Researcher: The target is a polyprenyl synthetase family protein from Thermofilum, possibly just one domain of it. The site spans helices and neighbouring loops, and the starting binder is a 63-residue helical minibinder.

Target sequence: MSIYHVRAPPAYAGDTNINIPDSAEGGEAMLGSEPCILDELARLRSKLASYISSSLKSLFSGFSDEIWYMLHGGKMLRGAITLFVAEKFGCRDADALPIAFAVELMHASSLVYDDISDGAEIRRGRPSYWKKYGLDEAVVAPHVAMSTAISLIARHGGVEAVQESMAAWRMAAEGQLWDVRAKKGLEVREPYRRVAALKTGAVFAAACTLPLYPVGRHDVLTSAREFGLSLGTAYQVLDDIVDLARGMSDSGSSLILLRESGGDFLGYGLSLLKEELSKLRAQSSKMSGGFWELSVETLKVFASDAGGDIEERVRELLHEL

Starting binder: MSERERAYDRVLDELMEALEESDDDEEREAIKVADFELEQHKDNRLDLTEEEIREFVRSLFRR

Here is the predicted structure of the unmutated complex.
């Protein structure tokens, strides 16, 4: 019998009892050892998950279940990257956590709309938002999430952070609009790389820039934005290559890639990925330490989930750089 | 999909079913916390056996 059929004891805020590996944290680490970047990301995801869990009811009182559903099953990669940048540049948790949550709300909102436009009934093994709650709620609920995200960004990052995030949201929406038009067979007046940068790169860019505003590190904003843009673009290129390799050509961006390639989507797509990887290496050198490793390890994880020849080709490219 | 990923998915499905059946606010909040933390463990590829996963969830409800 599952424990979920008995009345649960009252829940208490605070600690978990499980030993989550903290091998990446200092203290007992030997001199000269550095935490693995994936261990760092694991720690940051856990920190963000705890913040989100404790904040949902207070931020979304009448709709915390709906916002939770929008967020659940997500990898929180963008928010984890936000926290990684925050730690590298001294943004305190009191500002960094709400900003990282706002980035995840932006991403989750975009996925609700993507699933509508794609007709996707399943996300991460569960009904998509529109399938669970209906189209009428699905076109409205992202307004709740986005309004809260903007409020968090304004409180913790100020008006310039709001301007940054809303420019990124506009770019993501424009990229998705081109995606939808491609699926409908309508003219797309942007090259594939631009659509990928808009659709996916823009929110990654915001994930990297937003934690810099509370600490006034405007001196690195351009580098952070270009890093995030290239990282997100690389993710989208890889995602579209994988989709096409699996015979899944129903996403608009994958169709744009296929058309632009003249049919050789793998060769063309890998050439684009290589260009973005070169940009990531260059931008990482202008950032604090660990950013190239972040790029490499997160792209490796994506590649290993894809498997097969694509994993091999991506690992080869990463090794060359 | 690895057996450990399937173990996570089985427990996560049980949490979702429990959430859909619950009308107690404190229980619902505990289930949502458990889901977020367990999803994070799965995404971080923590190498827990199914029994360890279930004990983690039980410990959250014992608090």

Modeller: All structures and binding outcomes here are computational predictions, not measurements. The binder's first two helices lie across the target's Trp68, with salt bridges to target residues including Asp65, Lys75, Arg126 and Lys132. Each trial is compared with the parent sequence, the best design so far.

Researcher: What does E20R/E29M/E37K do?

Modeller: It is predicted to bind more weakly, so it is dropped. In the binder, Glu20 pairs with the target's Lys132, Glu29 rests against its Lys57, and Glu37 grazes its Ser50. Removing acids near lysines may be costly, but the variant has no reliable pose to show this.

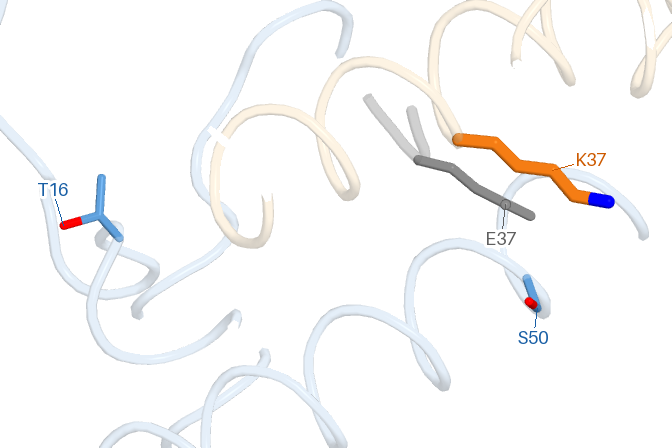
E37K near the target's Thr16 and Ser50, with the old side chain gray, the new one orange and target residues blue. Only one of the repeated predictions is pictured each time, with dashes for its possible hydrogen bonds; a bond that most other predictions lack is treated as absent in the text.

Researcher: And R63E, at the binder's C-terminus?

Modeller: This is predicted to be neutral, and the parent sequence stays. Binder Arg63 only brushes the target's Pro10, so there is probably little to lose. The variant's placement is too uncertain to assign new contacts.

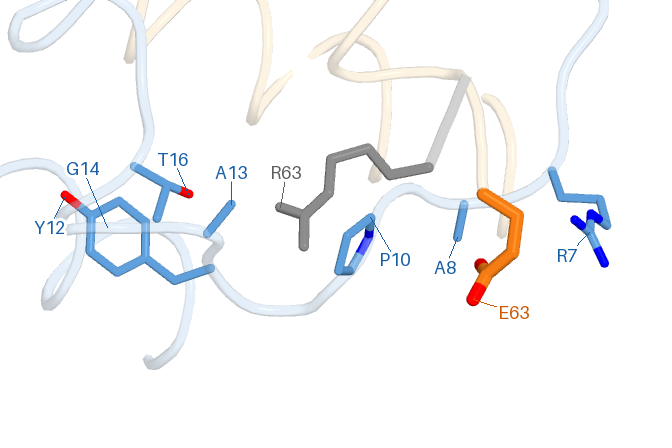
R63E with the target's Arg7, Pro10 and neighbouring residues.

Researcher: What about L12T/R28K/F36M?

Modeller: The modelled interaction gets weaker, and the set is discarded. Binder Leu12 makes a backbone hydrogen bond to the target's Arg126, Arg28 pairs with its Asp65, and Phe36 sits against its Ile52, Trp68 and Leu71. A flexible methionine might fill that hydrophobic patch less well, but without a dependable pose no single substitution can be blamed.

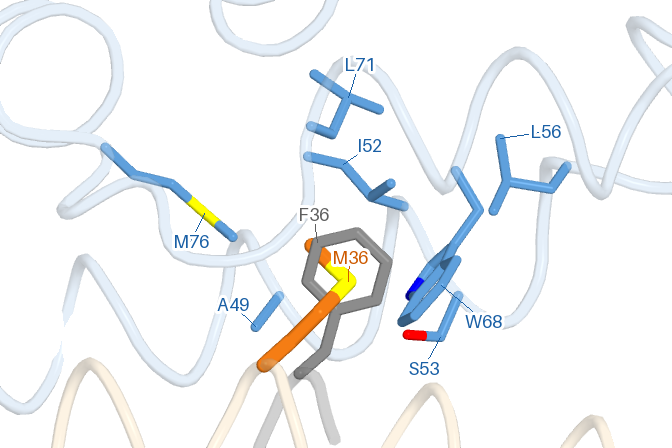
F36M with the target's Ile52, Trp68, Leu71 and Met76.

Researcher: How does E37H fare on the binder's second helix?

Modeller: Predicted binding is about the same, so the parent sequence stands. Glutamate skims the target's Ser50, and histidine makes similarly faint contact with Ala49 and Ser50. The pose shifts, and binder Arg45 loses its salt bridge to the target's Asp305.

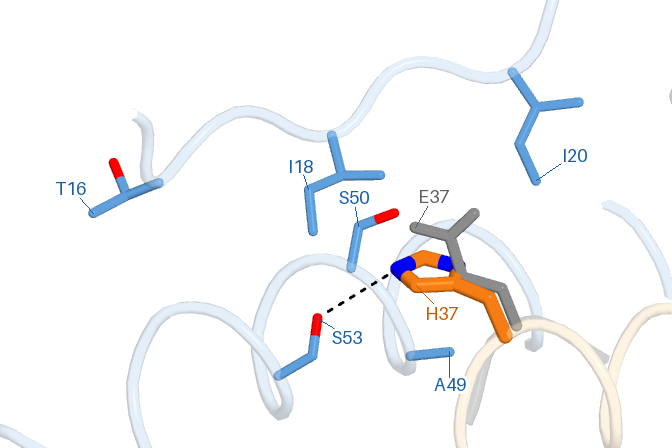
E37H beside the target's Ala49, Ser50 and Ser53.

Researcher: Suppose the terminus takes R63K.

Modeller: That is predicted to be neutral and is not kept. The binder shifts, trading arginine's glancing contact with the target's Pro10 for lysine's with its Met1. Neither basic side chain seems to find a real partner.

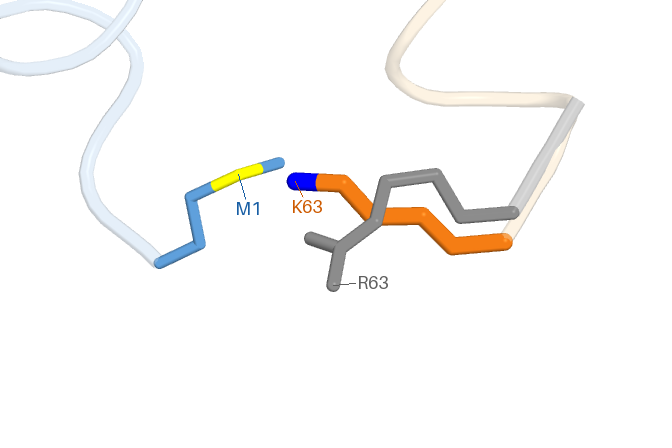
R63K near the target's Met1, with the old binder laid onto the new pose.

Researcher: What happens with D35Y/F36L/N44D, all on the second helix?

Modeller: This design is predicted to bind more tightly and becomes the parent sequence. Binder Asp35 touched the target's Trp68 and paired with its Arg126. Tyr35 lies against Trp68, His72 and Arg126 and hydrogen-bonds to the arginine, so it plausibly adds surface while retaining a polar link. Binder Leu36 keeps the target's Trp68 and meets His72, giving up Ile52 and Leu71. Binder Asp44 turns a hydrogen bond with the target's Arg45 into a salt bridge.

The pose also moves. Binder Glu39 exchanges its salt bridge with the target's Arg126 for a hydrogen bond to the backbone of Gly73. Binder Lys32 gains a backbone hydrogen bond with the target's Trp68, and binder Gln40 reaches the target's Met76. The credit belongs to the set.

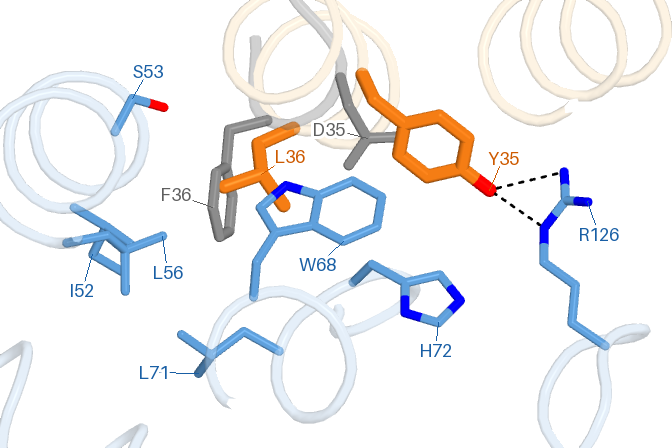
F36L and D35Y around the target's Trp68, His72 and Arg126.

Researcher: How about E37H/Q40L/R63E?

Modeller: The modelled interaction gets stronger, and this set is carried forward. Binder His37 preserves the hydrogen bond that Glu37 now makes to the target's Ser50 and adds contact with Ser46. Binder Leu40 gives up glutamine's contact with the target's Met76 and its bond to the Gly74 backbone, but stays against Arg45, whose hydrocarbon stem may suit leucine. Binder Glu63 forms a salt bridge with the target's Arg7, which Arg63 only grazed. E37H and R63E were each neutral alone, but in an earlier parent sequence, so Q40L is not isolated as the cause.

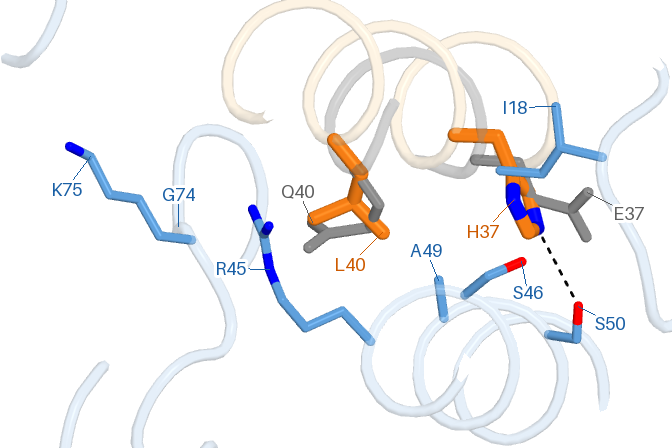
Q40L and E37H with the target's Arg45, Ser46, Ala49 and Ser50.

Researcher: What does R45N do in the binder's loop?

Modeller: Predicted binding is essentially unchanged, and the substitution is not adopted. Binder Arg45 pairs with the target's Asp305, whereas asparagine has no lasting partner. The pose shifts and contacts with the target's Tyr4, Val6 and Ile20 disappear too, suggesting that these and the salt bridge are dispensable.

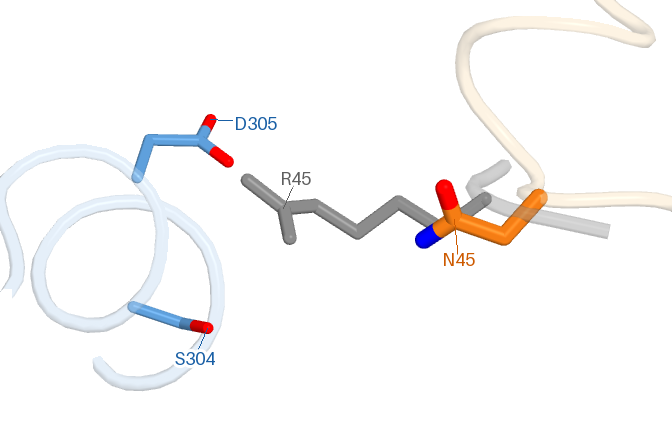
R45N by the target's Ser304 and Asp305.

Researcher: And V33K, in the middle of the second helix?

Modeller: It is predicted to bind better, giving a new parent sequence. Valine and lysine both lean on the target's Ser53, while binder contacts with the target's Tyr4, Ile18 and Ile20 fall away. Lysine generally suits a helix better than valine does, which may help, but the contacts do not explain the gain.

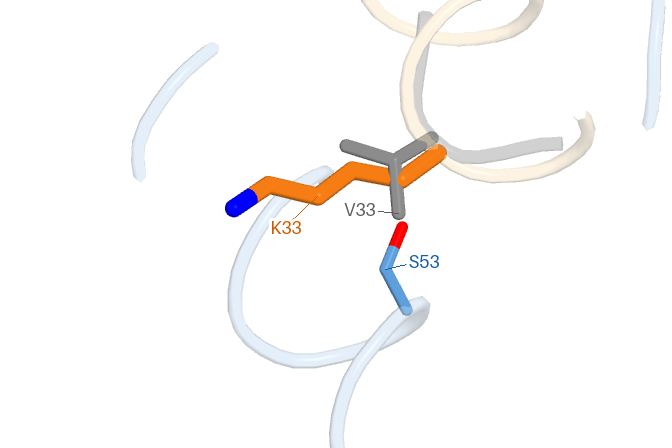
V33K next to the target's Ser53.

Researcher: What comes of E20R/L40M/D44N?

Modeller: It is predicted to bind far more weakly and is set aside. Binder Arg20 has no steady contact, where glutamate paired with the target's Lys132. Binder Asn44 touches the target's Ala42 but lacks aspartate's salt bridge to Arg45. Binder Met40 stays against the target's Arg45 and adds Met76. Losing acids that face basic residues is a likely cause, though the methionine may contribute.

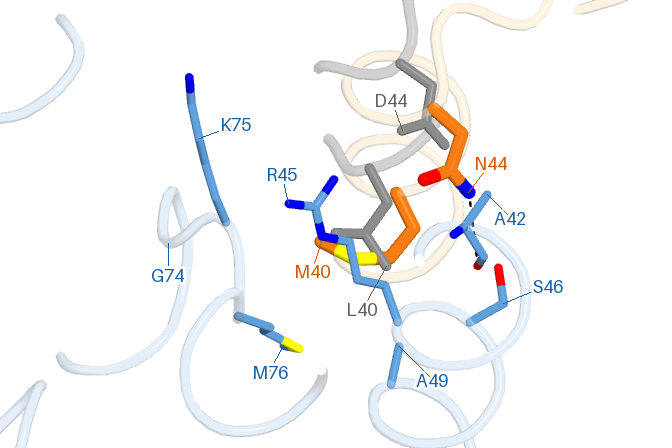
L40M and D44N with the target's Ala42, Arg45 and Met76.

Researcher: What about L40Y by itself?

Modeller: This is predicted to be strongly deleterious, so leucine stays. Tyrosine reaches the target's Ala49 and Met76 as well as Arg45, but the pose shifts. Binder Leu36 loses the target's Met76, and binder Asp43 loses a salt bridge to the target's Arg45. The ring may be too bulky here, gaining contacts at its neighbours' expense.

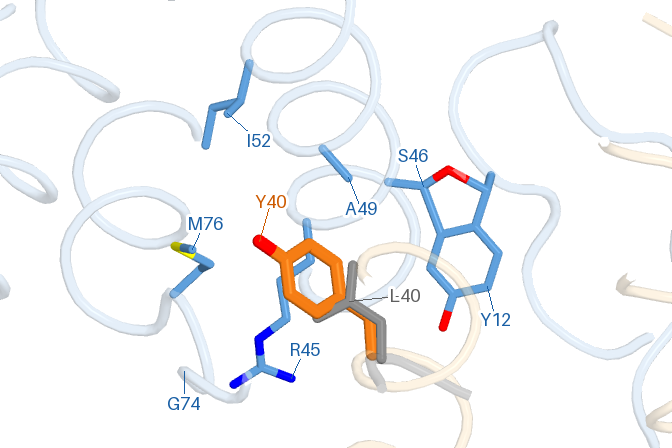
L40Y among the target's Arg45, Ala49 and Met76.

Researcher: How does H41A/L46P turn out?

Modeller: The pair is predicted to be beneficial and joins the parent sequence. Binder His41 rests on the target's Ile18 and binder Leu46 brushes it, while neither replacement holds a steady contact. Binder Asp44 gains the target's Ala42, but binder Asp43 stops leaning on the target's Lys75 and binder Arg45 loses the target's Asp305. These contacts do not account for the result. Alanine might steady the helix, or proline the following loop.

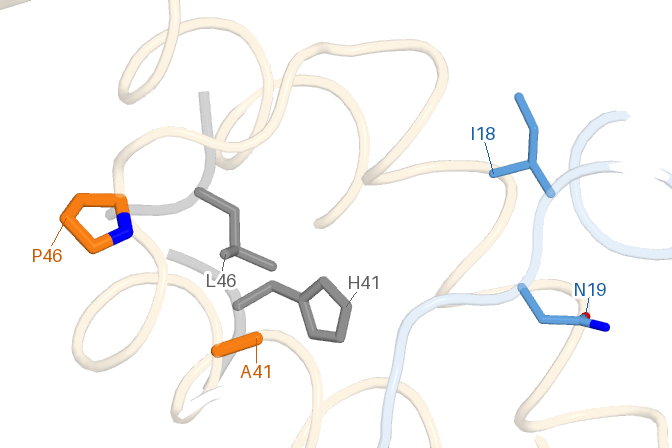
L46P and H41A near the target's Ile18 and Asn19.

Researcher: And L36H/E39Q?

Modeller: That variant is predicted to bind much worse and is not retained. Binder Leu36 nestles against the target's Trp68, His72 and Met76, but histidine keeps only Met76. Binder Gln39 merely skims the target's Gly73, without glutamate's hydrogen bond to its backbone. Binder His37 also loses its packing against the target's Ala49 and Ser50. A polar ring probably suits this hydrophobic spot poorly, and an amide is a weaker acceptor than a carboxylate, but the effects cannot be separated.

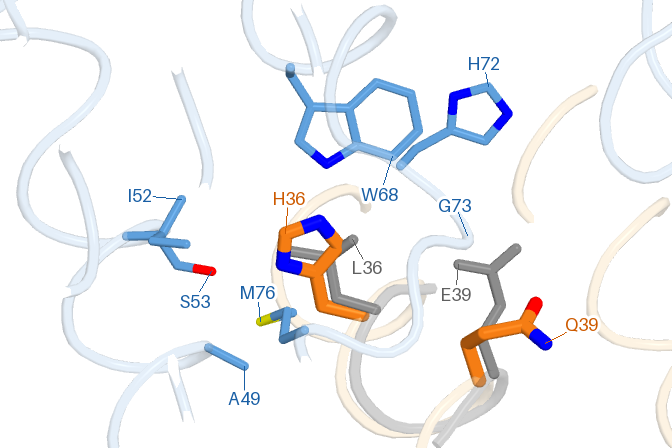
L36H and E39Q with the target's Trp68, His72, Gly73 and Met76.

Researcher: What does L19M/E55P do?

Modeller: The modelled interaction gets weaker, so the parent sequence remains. Binder residue 19 touches the target's Trp68 as either leucine or methionine, and residue 55 has no steady target contact in either form. Binder Asp44 loses the target's Ala42. Proline may disturb the binder's third helix, though the contacts leave the cause open.

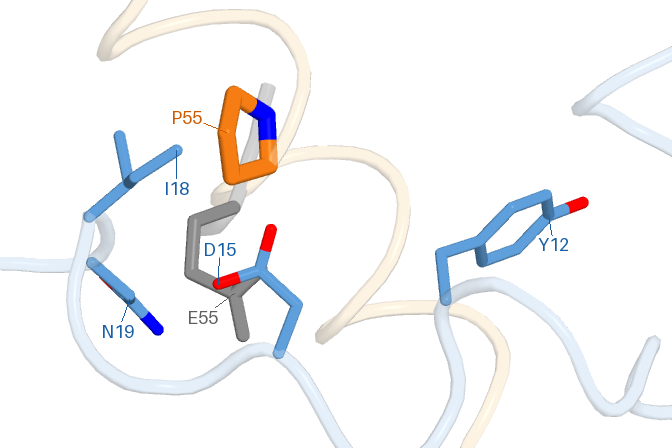
E55P with the target's Tyr12, Asp15, Ile18 and Asn19.

Researcher: Which design is best overall?

Modeller: The one carrying V33K/D35Y/F36L/E37H/Q40L/H41A/N44D/L46P/R63E. It is predicted to bind far better than the start, with a confidently modelled interface, although binder Glu63 no longer shows its salt bridge to the target's Arg7.

Final binder: MSERERAYDRVLDELMEALEESDDDEEREAIKKAYLHLELAKDDRPDLTEEEIREFVRSLFRE

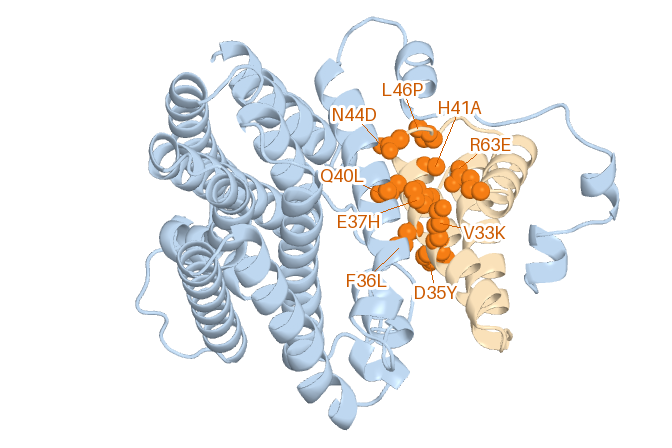
The final complex, with the target pale blue, the binder pale orange and side chains that differ from the start as orange spheres.

Researcher: So what does this target want from a binder?

Modeller: The predictions favor hydrophobic cover for the target's Trp68, supplied by binder Met16, Leu19, Tyr35, Leu36 and the stem of Lys32. They favor an aromatic hydrogen-bonding side chain at binder position 35 beside the target's His72 and Arg126, leucine at 40 against its Arg45, and lysine at 33 by its Ser53. Binder His37 and Glu39 provide hydrogen bonds to the target's Ser50 and Gly73 backbone.

Around this core, the favored design matches charges. Binder Asp13, Glu20, Asp25, Asp43 and Asp44 meet the target's Arg126, Lys132, Lys57, Lys75 and Arg45 respectively, while binder Arg28 and Lys32 meet its Asp65.

The clearest thing to avoid is tyrosine at binder position 40. On evidence from combined substitutions, the predictions also disfavor removing the acids at 20, 39 and 44, histidine at 36, and proline in the third helix.